Q: A glutamate flanked by two leucines sits in a loop of the target, an HNH endonuclease from Paenibacillus, possibly just one domain of it. An antibody Fv is modelled against that patch.

The target sequence is: MDPSEDRCECCGRSGVETTIHHLTPKEYGGVKLPTALLCIPCHRHIHHLFTNKQLIDLELTTISALQLNPAMQSFIRWIRKTPPGTIPKSRKSRNVRRRR

The starting Fv is: VH: EVQLQESGPSLVKPSQTLSLTCSVTGDSISYHQWSWIRKFPGNKLEYMGYILNERSRYYHPSLKSRISITRDTSKNQYYLQLNSVTTEDTATYYCARILEGYWGQGTSVTVSS VL: DIVLTQSPATLSVTPGDSVSLSCRASQSVGAYLHWYQQKSHESPRLLIKYASNLVSGIPSRFSGSGSGTDFTLSINSVETEDFGMYFCQQVLNLPYTFGGGTKLEIK

A model of the two together, with the target as the first chain:
């Protein structure tokens, strides 16, 4: 893939910085299994929502499964409205700030 | 196209071990969770468990002392063993990949003396 | 375990009728509910994922609604190939559990 065409495999936005997500968590034998390139917000949000055990138990080991998951869908709809160069705060960080 | 097919005996005696094979084509079983489900007479479905790999399995708590789910990636097969069966284990057994909706045809197993 | 109660147990209809099948959960499962069809001598066929998402290749006369504890599968204008068993399944917590089924039969 041409680096100038970076695209998040989760939210579908183009022109975003991507990081490697192991679809099967490394803790559960995913080191040499398929990966996906995700924008930083999507990658962080997956790990904010789900433990590695939950990713296994809920069958969230494919991009299509992540995209269809109800909790991820609300995040994906929201992030798709965000300009590609913006890295918004995590939901947890946003919630903590509100309580202050 | 992903296809799953169950195979094994149709009759097993009480106290014996039920052993079934799921043969998978069209995808590698090295990835993803692969499940066993059974359907009792009277249309009651029970999720029995899954295998991801040798480090990660799930077994239904009521079966945990008797069930084993294993795989052989070189044959692209995964297996169900259910020890010490009784007539209450009489059911149609399915292998499945749940979220994608891939199910085998099912294999009918009767536990009888 | 989360218990799913389906009603009615049997529903007799004429082709062309529109019907609704109910699934009620003993506790909230959010949107984490699937619907299946199973005809005689066939494996279960996944119709609806996560309460309302129609699976590719399933006719649009099928739809799902609900969240929390009350869920409905609707079939607009039943066709002859629709007769059979229908099951709901919760996928929020292991062990996954299924409802007891609704038999849709010709009147």
């Amino acid at each position: 893939m041409d680096p100038s065409e970076d695209r998040c495999e989760c939210c579908g936005r183009s022109g975003v910085e991507t990081t490697i997500h192991h679809l099967t968590p490394k803790e559960y034998g995913g080191v040499k299994l398929p990966t996906a390139l995700l924008c930083i917000p999507c990658h962080r949000h997956i790990h904010h929502l789900f433990t590695n055990k939950q990713l296994i138990d809920l069958e969230l080991t494919t991009i299509s499964a992540l995209q269809l998951n109800p909790a991820m869908q609300s995040f994906i709809r929201w992030i798709r409205k965000t300009p590609p160069g913006t890295i918004p705060k995590s939901r947890k960080s946003r919630n903590v700030r509100r309580r202050r | 196209e992903v296809q799953l097919q169950e195979s094994g005996p149709s009759l097993v005696k009480p106290s014996q071990t039920l052993s079934l094979t799921c043969s998978v084509t069209g995808d590698s079983i090295s990835y993803h969770q692969w499940s066993w489900i059974r359907k009792f007479p009277g249309n009651k479905l029970e999720y029995m468990g899954y295998i991801l790999n040798e480090r990660s399995r799930y077994y239904h708590p009521s079966l945990k002392s008797r069930i084993s789910i294993t795989r052989d990636t070189s044959k692209n097969q995964y297996y169900l063993q259910l020890n010490s069966v009784t007539t209450e284990d009489t059911a149609t057994y399915y292998c499945a990949r749940i979220l994608e909706g891939y199910w085998g045809q099912g294999t009918s197993v009767t536990v009888s003396s | 375990d989360i218990v799913l109660t389906q009603s009615p147990a049997t529903l007799s209809v004429t082709p062309g009728d529109s019907v609704s099948l109910s699934c009620r959960a003993s506790q909230s499962v959010g949107a984490y509910l699937h619907w299946y069809q199973q005809k005689s001598h066939e494996s279960p066929r996944l119709l609806i994922k996560y309460a309302s998402n129609l699976v590719s290749g399933i006719p649009s006369r099928f739809s799902g609604s609900g969240s929390g504890t009350d869920f409905t599968l609707s079939i607009n204008s039943v066709e002859t190939e629709d007769f059979g068993m229908y099951f709901c399944q919760q996928v929020l917590n292991l062990p996954y559990t299924f409802g007891g089924g609704t038999k849709l039969e010709i009147k």

How should the answers be read?

A: Every structure and binding outcome here is predicted, and none is measured. Numbering runs sequentially along each chain, and residues without a heavy-chain or light-chain label belong to the target.

Q: What does heavy-chain Gln33Met/Ile98Gly with light-chain Tyr32Asp do? The glutamine hydrogen-bonds to Thr61 and the Ile56 backbone, the isoleucine grazes Glu59, and the tyrosine rests on Pro70.

A: Predicted binding is sharply reduced, and no reliable pose emerges. Methionine cannot replace the glutamine's hydrogen bonds, but any of the substitutions could be responsible.

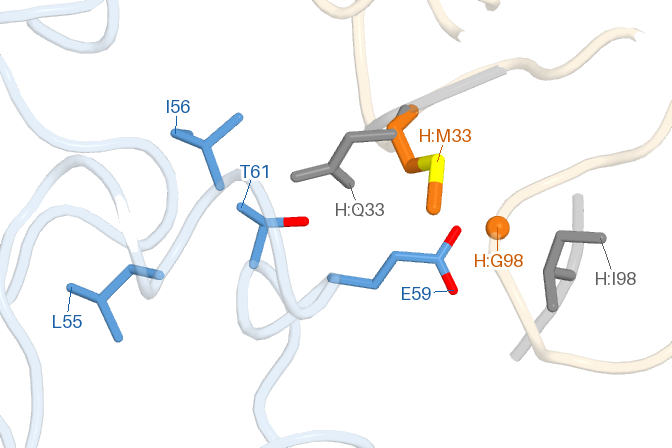
Heavy-chain Gln33Met/Ile98Gly laid onto the earlier pose near Ile56, Glu59 and Thr61, with old side chains gray, new ones orange and target residues blue. These views use one predicted model apiece and draw its polar contacts as dashes; the description keeps to bonds found in a majority of the models.

Q: And heavy-chain Glu100Arg with light-chain Tyr32Ala? The glutamate brushes Thr62 and Ser64, and the tyrosine lies against Pro70.

A: This mutant ranks far worse, with no dependable placement. Either the charge reversal or the missing ring might explain it.

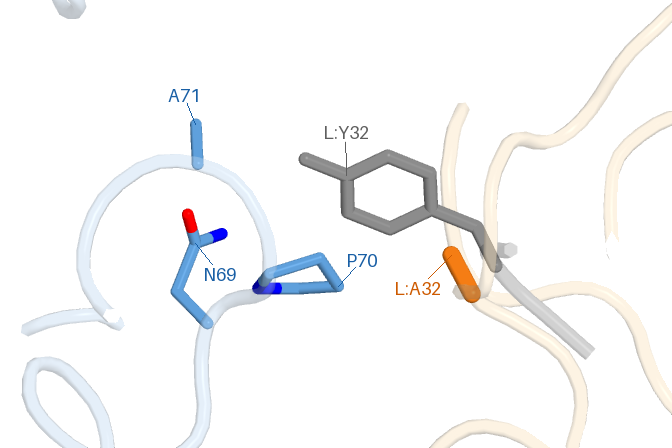
Light-chain Tyr32Ala near Asn69, Pro70 and Ala71.

Q: Heavy-chain Ser56, in CDR-H2, touches Tyr28. What about Ser56Thr?

A: Predicted binding is improved, making this the current lead. Threonine keeps that contact, and heavy-chain His32 gains a hydrogen bond to Thr61. The added methyl may steady the loop while preserving the hydroxyl.

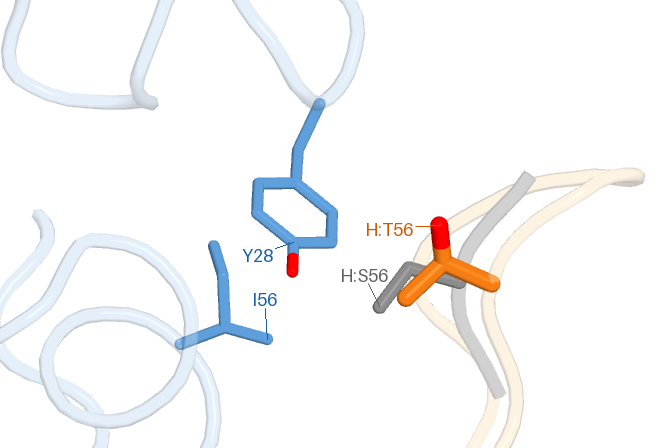
Heavy-chain Ser56Thr beside Tyr28 and Ile56.

Q: How does heavy-chain Tyr31Phe/Tyr50Ile fare? The first tyrosine covers Leu33 and Pro34, while the second meets Ile56 and hydrogen-bonds to Asp57.

A: It is a large predicted loss, and the model cannot settle on a pose. Both hydroxyls and a ring disappear together, so the cause is unresolved.

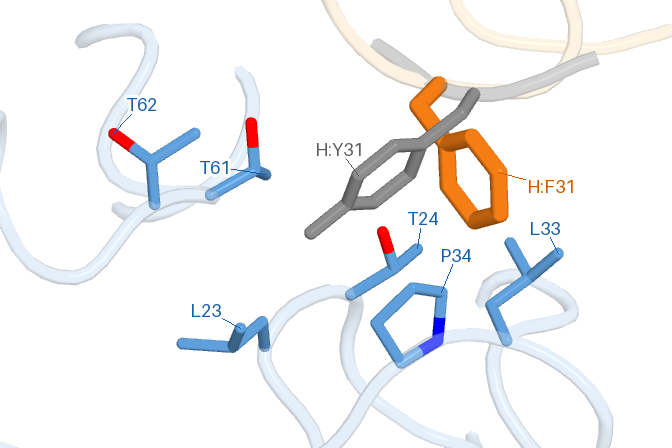
Heavy-chain Tyr31Phe laid onto the earlier pose near Leu33, Pro34 and Thr61.

Q: Heavy-chain Leu99, in CDR-H3, sits against Glu59 and Ala65, its backbone hydrogen-bonded to Glu59. What follows from Leu99Trp?

A: The mutant is much less likely to bind, by the model. Tryptophan lies on Leu58 and Glu59, while the backbone bond and the bond from heavy-chain His32 both vanish. The fused rings may be too broad here.

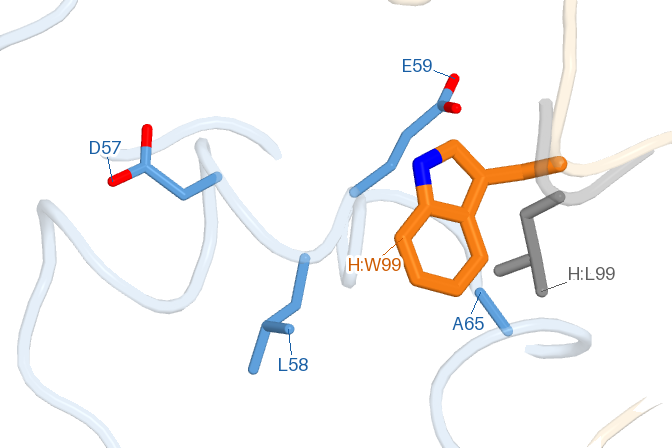
Heavy-chain Leu99Trp among Leu58, Glu59 and Ala65.

Q: What about heavy-chain Gln33His with light-chain Tyr96Lys? The glutamine contacts Glu59 and Ile56, bonding to the latter's backbone, and the tyrosine bonds to the Asp57 backbone.

A: This ranks better and becomes the current lead. Both backbone bonds survive, and the lysine forms a salt bridge with Glu59, a plausible benefit on this acidic stretch, though the substitutions are not separated. Heavy-chain Thr56 gains a bond to the Tyr28 backbone, while heavy-chain Tyr50 loosens from Ile56 and Asp57.

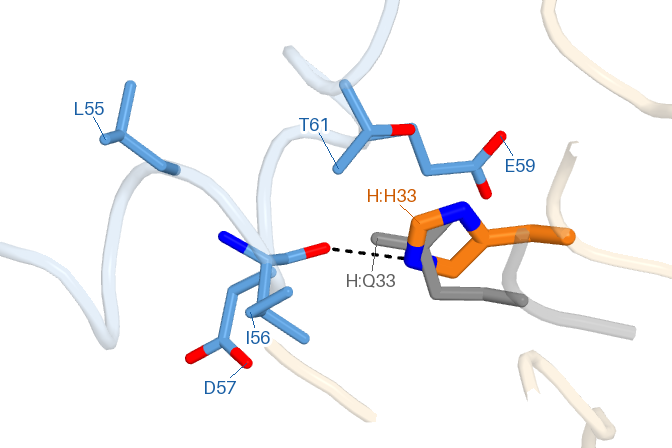
Heavy-chain Gln33His near Ile56, Asp57 and Glu59.

Q: Consider heavy-chain Tyr50Trp/Leu99Tyr with light-chain Ala31Leu. The old tyrosine now only grazes Ile56, the leucine contacts Glu59 and Ala65, and the alanine hardly reaches Pro70.

A: The result is a predicted gain, and all three carry forward in the current lead. Tryptophan settles on Ile56, the new tyrosine retains Glu59 and Ala65, and the new leucine reaches Pro70. Larger side chains probably fill gaps over nonpolar surface, but the credit cannot be divided.

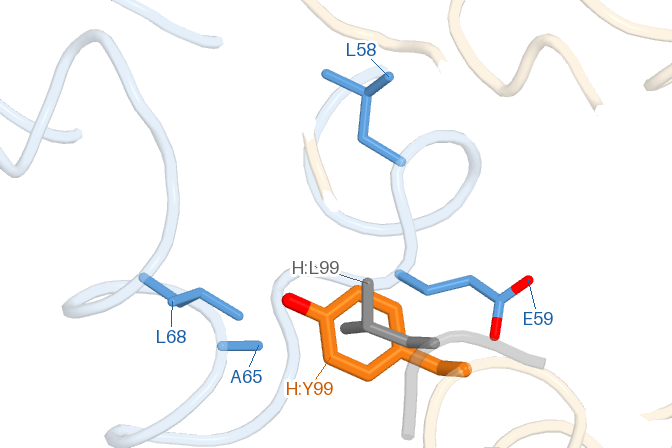
Heavy-chain Leu99Tyr beside Glu59, Ala65 and Leu68.

Q: And heavy-chain His33Met/Trp50Glu? The histidine bonds to the Ile56 backbone and touches Glu59, while the tryptophan covers Ile56.

A: Predicted binding is greatly reduced, with no trustworthy pose. Likely problems are a lost hydrogen-bond donor and a negative charge near Asp57 and Glu59.

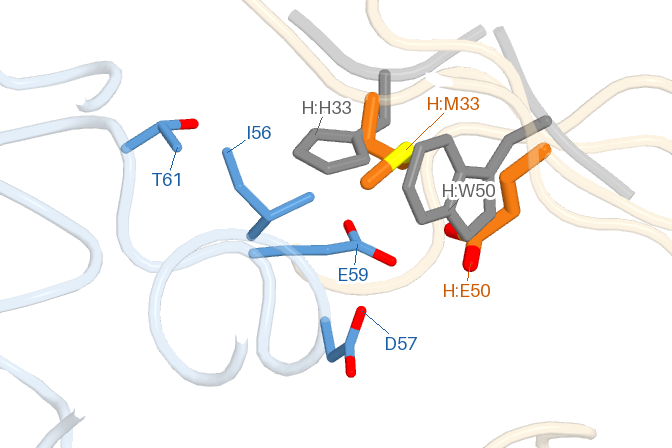
Heavy-chain His33Met/Trp50Glu near Ile56, Asp57 and Glu59.

Q: Light-chain Tyr50, in CDR-L2, spans Leu68, Asn69 and Pro70. What does Tyr50Ile do?

A: It ranks worse. Isoleucine keeps Leu68 and Pro70 but misses Asn69, suggesting that tyrosine's reach helps cover this stretch.

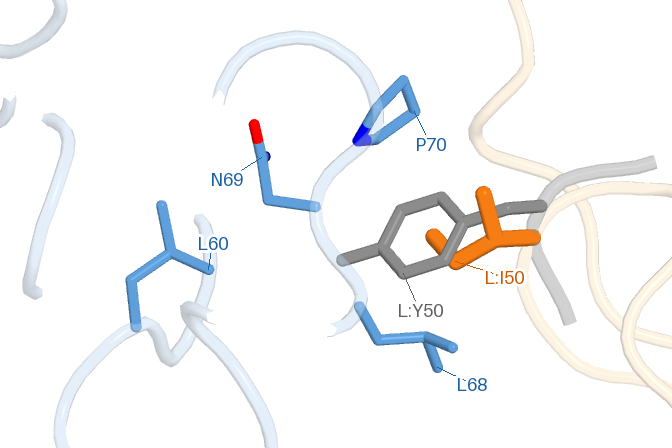
Light-chain Tyr50Ile beside Leu68, Asn69 and Pro70.

Q: What of heavy-chain His33Arg/Thr56Met/Tyr99Arg? The histidine bonds to the Ile56 backbone, the threonine to the Tyr28 backbone, and the tyrosine lies on Glu59 and Ala65.

A: By the model, binding is far less likely, and the pose is uncertain. Arginines might seem suited to Glu59, but crowding or the lost threonine hydroxyl could outweigh any attraction.

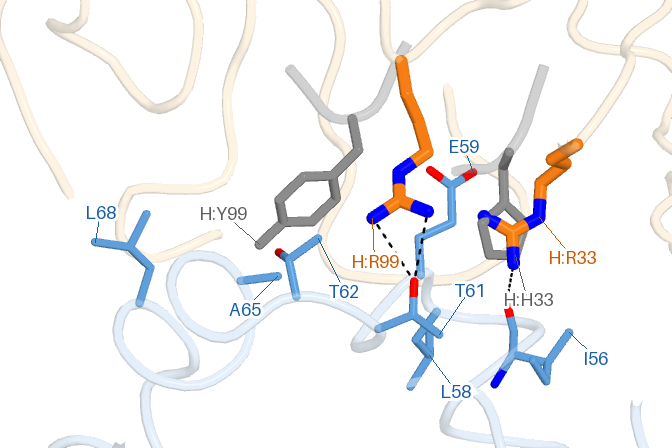
Heavy-chain His33Arg/Tyr99Arg around Ile56, Glu59 and Ala65.

Q: Take heavy-chain Leu52Val/Thr56Arg with light-chain Tyr50Phe. The leucine touches Ile56, the threonine holds Tyr28, and the tyrosine spans Leu68 to Pro70.

A: The predicted loss is large. Valine keeps Ile56, but phenylalanine misses Asn69. Arginine forms a salt bridge with Asp57, yet approaches the like-charged Lys53 and gives up the Tyr28 backbone bond. Heavy-chain Trp50 leaves Ile56 and light-chain Lys96 loses its Asp57 bond, so the new bridge may cost too much elsewhere.

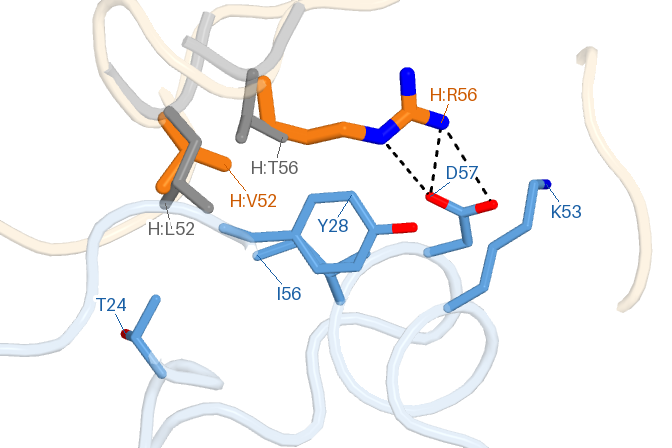
Heavy-chain Leu52Val/Thr56Arg near Tyr28, Lys53, Ile56 and Asp57.

Q: How about heavy-chain Tyr31His/His33Lys/Asn53Trp? The tyrosine now touches Leu33, Pro34 and Thr62 and bonds to the Thr61 backbone. The histidine and asparagine bond to the backbones of Ile56 and Tyr28, respectively.

A: It ranks much worse. Lysine adds a salt bridge with Glu59 and tryptophan covers Tyr28 and Gly29, each keeping its backbone bond. However, the new histidine misses Thr61 and Thr62, and heavy-chain Thr56 loses its Tyr28 bond. Those losses may contribute, though the contacts hardly explain so large a drop.

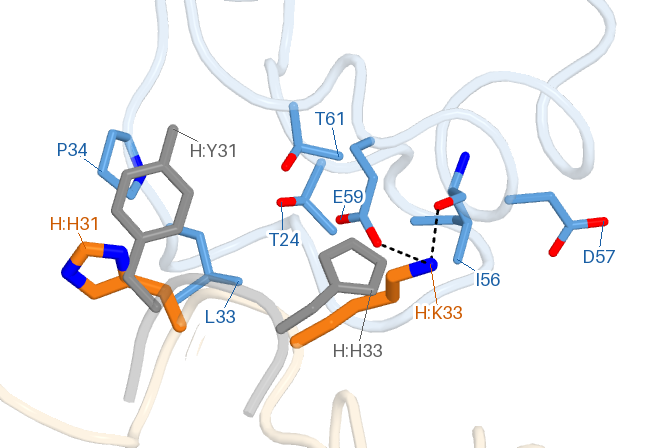
Heavy-chain Tyr31His/His33Lys near Leu33, Pro34, Glu59 and Thr61.

Q: And heavy-chain Tyr99Glu with light-chain Tyr50Ile/Asn53Gln? The tyrosines cover Glu59 and Ala65, and Leu68 to Pro70, respectively; the asparagine skims Leu68.

A: Predicted binding is reduced. Glutamine bonds to the Leu68 backbone, but isoleucine retains only Pro70, and the new glutamate probably repels Glu59. The isoleucine already ranks worse alone, so the charge's share is unclear.

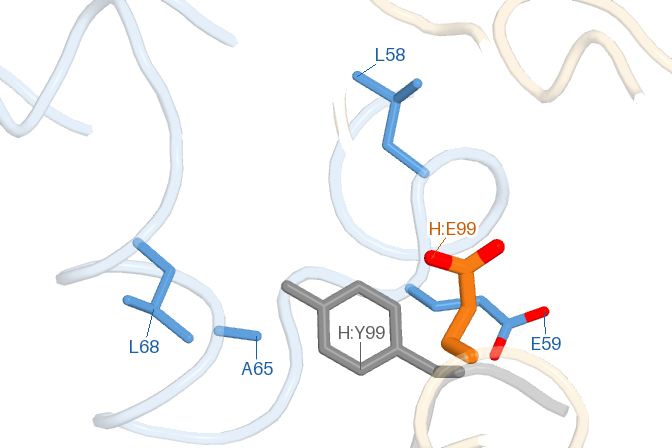
Heavy-chain Tyr99Glu beside Glu59 and Ala65.

Q: What happens with heavy-chain Leu52Ile/Arg55His/Tyr99Met? The leucine meets Ile56, the arginine brushes Lys26, Glu27 and Gly29, and the tyrosine contacts Glu59 and Ala65.

A: Predicted binding is essentially unchanged, so the current lead stays. Isoleucine keeps Ile56, histidine grazes Gly29, and methionine holds Glu59 without Ala65. These positions seem to tolerate some variation.

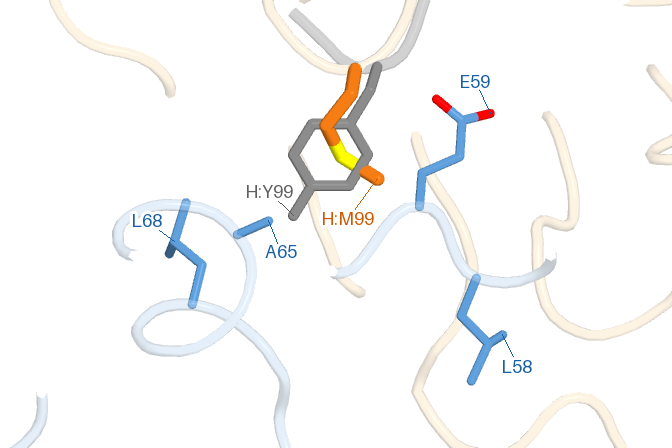
Heavy-chain Tyr99Met near Leu58, Glu59 and Ala65.

Q: What about heavy-chain Tyr31Asp/Tyr99Glu with light-chain Tyr32Met? The first tyrosine links Leu33 and Pro34 to Thr61 and Thr62, and the second lies on Glu59 and Ala65. The third now touches Leu58 and hydrogen-bonds to Asn69.

A: This mutant ranks worse. Aspartate makes only faint contact, glutamate again faces Glu59, and methionine shifts to Pro70. Lost ring contacts and charge repulsion may both contribute.

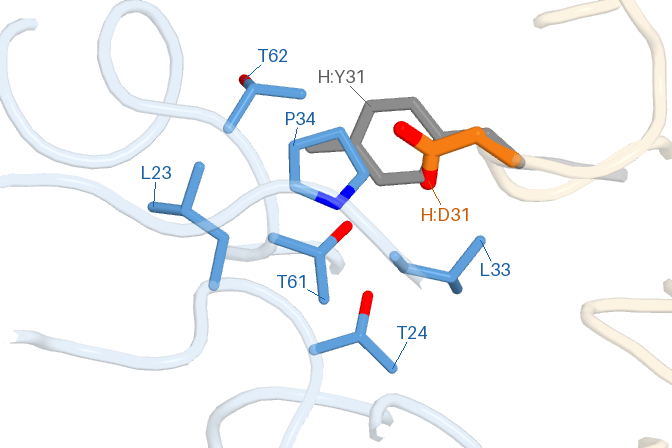
Heavy-chain Tyr31Asp near Leu33, Pro34 and Thr61.

Q: And light-chain Tyr32Val alone, replacing that same partner of Leu58 and Asn69?

A: It is less likely to bind, by the model. Valine makes no lasting target contact, and light-chain Lys96 loses its Asp57 bond. Tyrosine's length and hydroxyl probably both help here.

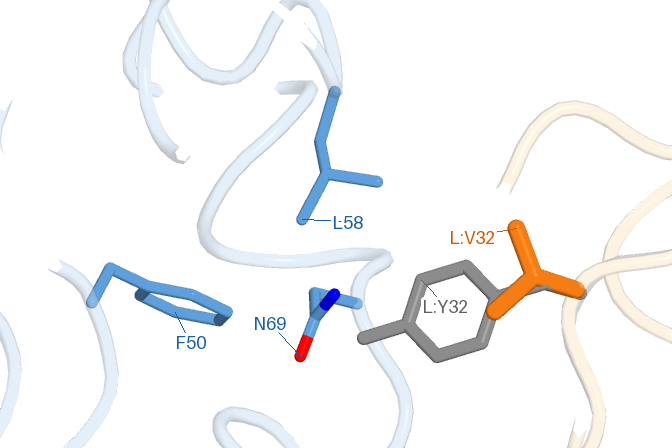
Light-chain Tyr32Val near Phe50, Leu58 and Asn69.

Q: Which design comes out best overall?

A: The one carrying heavy-chain Gln33His/Tyr50Trp/Ser56Thr/Leu99Tyr and light-chain Ala31Leu/Tyr96Lys. It ranks far better than the start, with a confidently predicted interface.

Its sequence is: VH: EVQLQESGPSLVKPSQTLSLTCSVTGDSISYHHWSWIRKFPGNKLEYMGWILNERTRYYHPSLKSRISITRDTSKNQYYLQLNSVTTEDTATYYCARIYEGYWGQGTSVTVSS VL: DIVLTQSPATLSVTPGDSVSLSCRASQSVGLYLHWYQQKSHESPRLLIKYASNLVSGIPSRFSGSGSGTDFTLSINSVETEDFGMYFCQQVLNLPKTFGGGTKLEIK

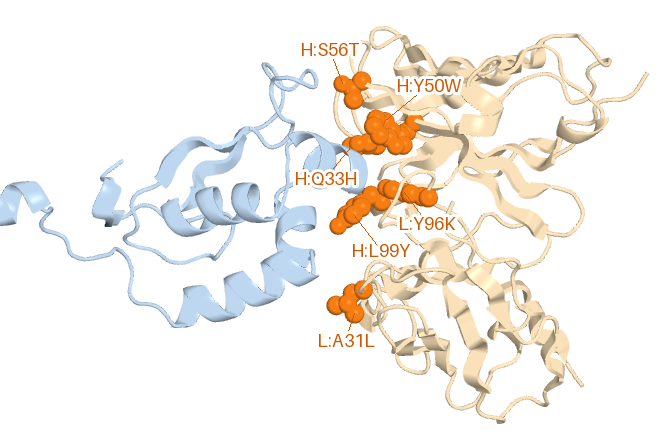
The whole final complex, with the target pale blue, the binder pale orange and side chains that differ from the start as orange spheres.

Q: What does this target want from a binder?

A: Around Ile56 to Glu59, the predictions favor a compact hydrogen-bond donor such as heavy-chain His33, positive charge from light-chain Lys96, and nonpolar cover from heavy-chain Trp50 and Leu52. Heavy-chain position 99 suits an uncharged side chain such as tyrosine, while small polar heavy-chain Asn53 and Thr56 hold the Tyr28 backbone.

At the edges, they favor heavy-chain Tyr31 across Leu33, Pro34 and Thr61, light-chain Tyr32 and Tyr50 along Leu58 and Leu68 to Pro70, and light-chain Leu31 on Pro70.

They disfavor shrinking those edge tyrosines, tryptophan at heavy-chain position 99, acidic groups near Glu59, and salt bridges gained at the expense of existing contacts. The last two lessons, like several of these preferences, rest on combined substitutions and are less certain.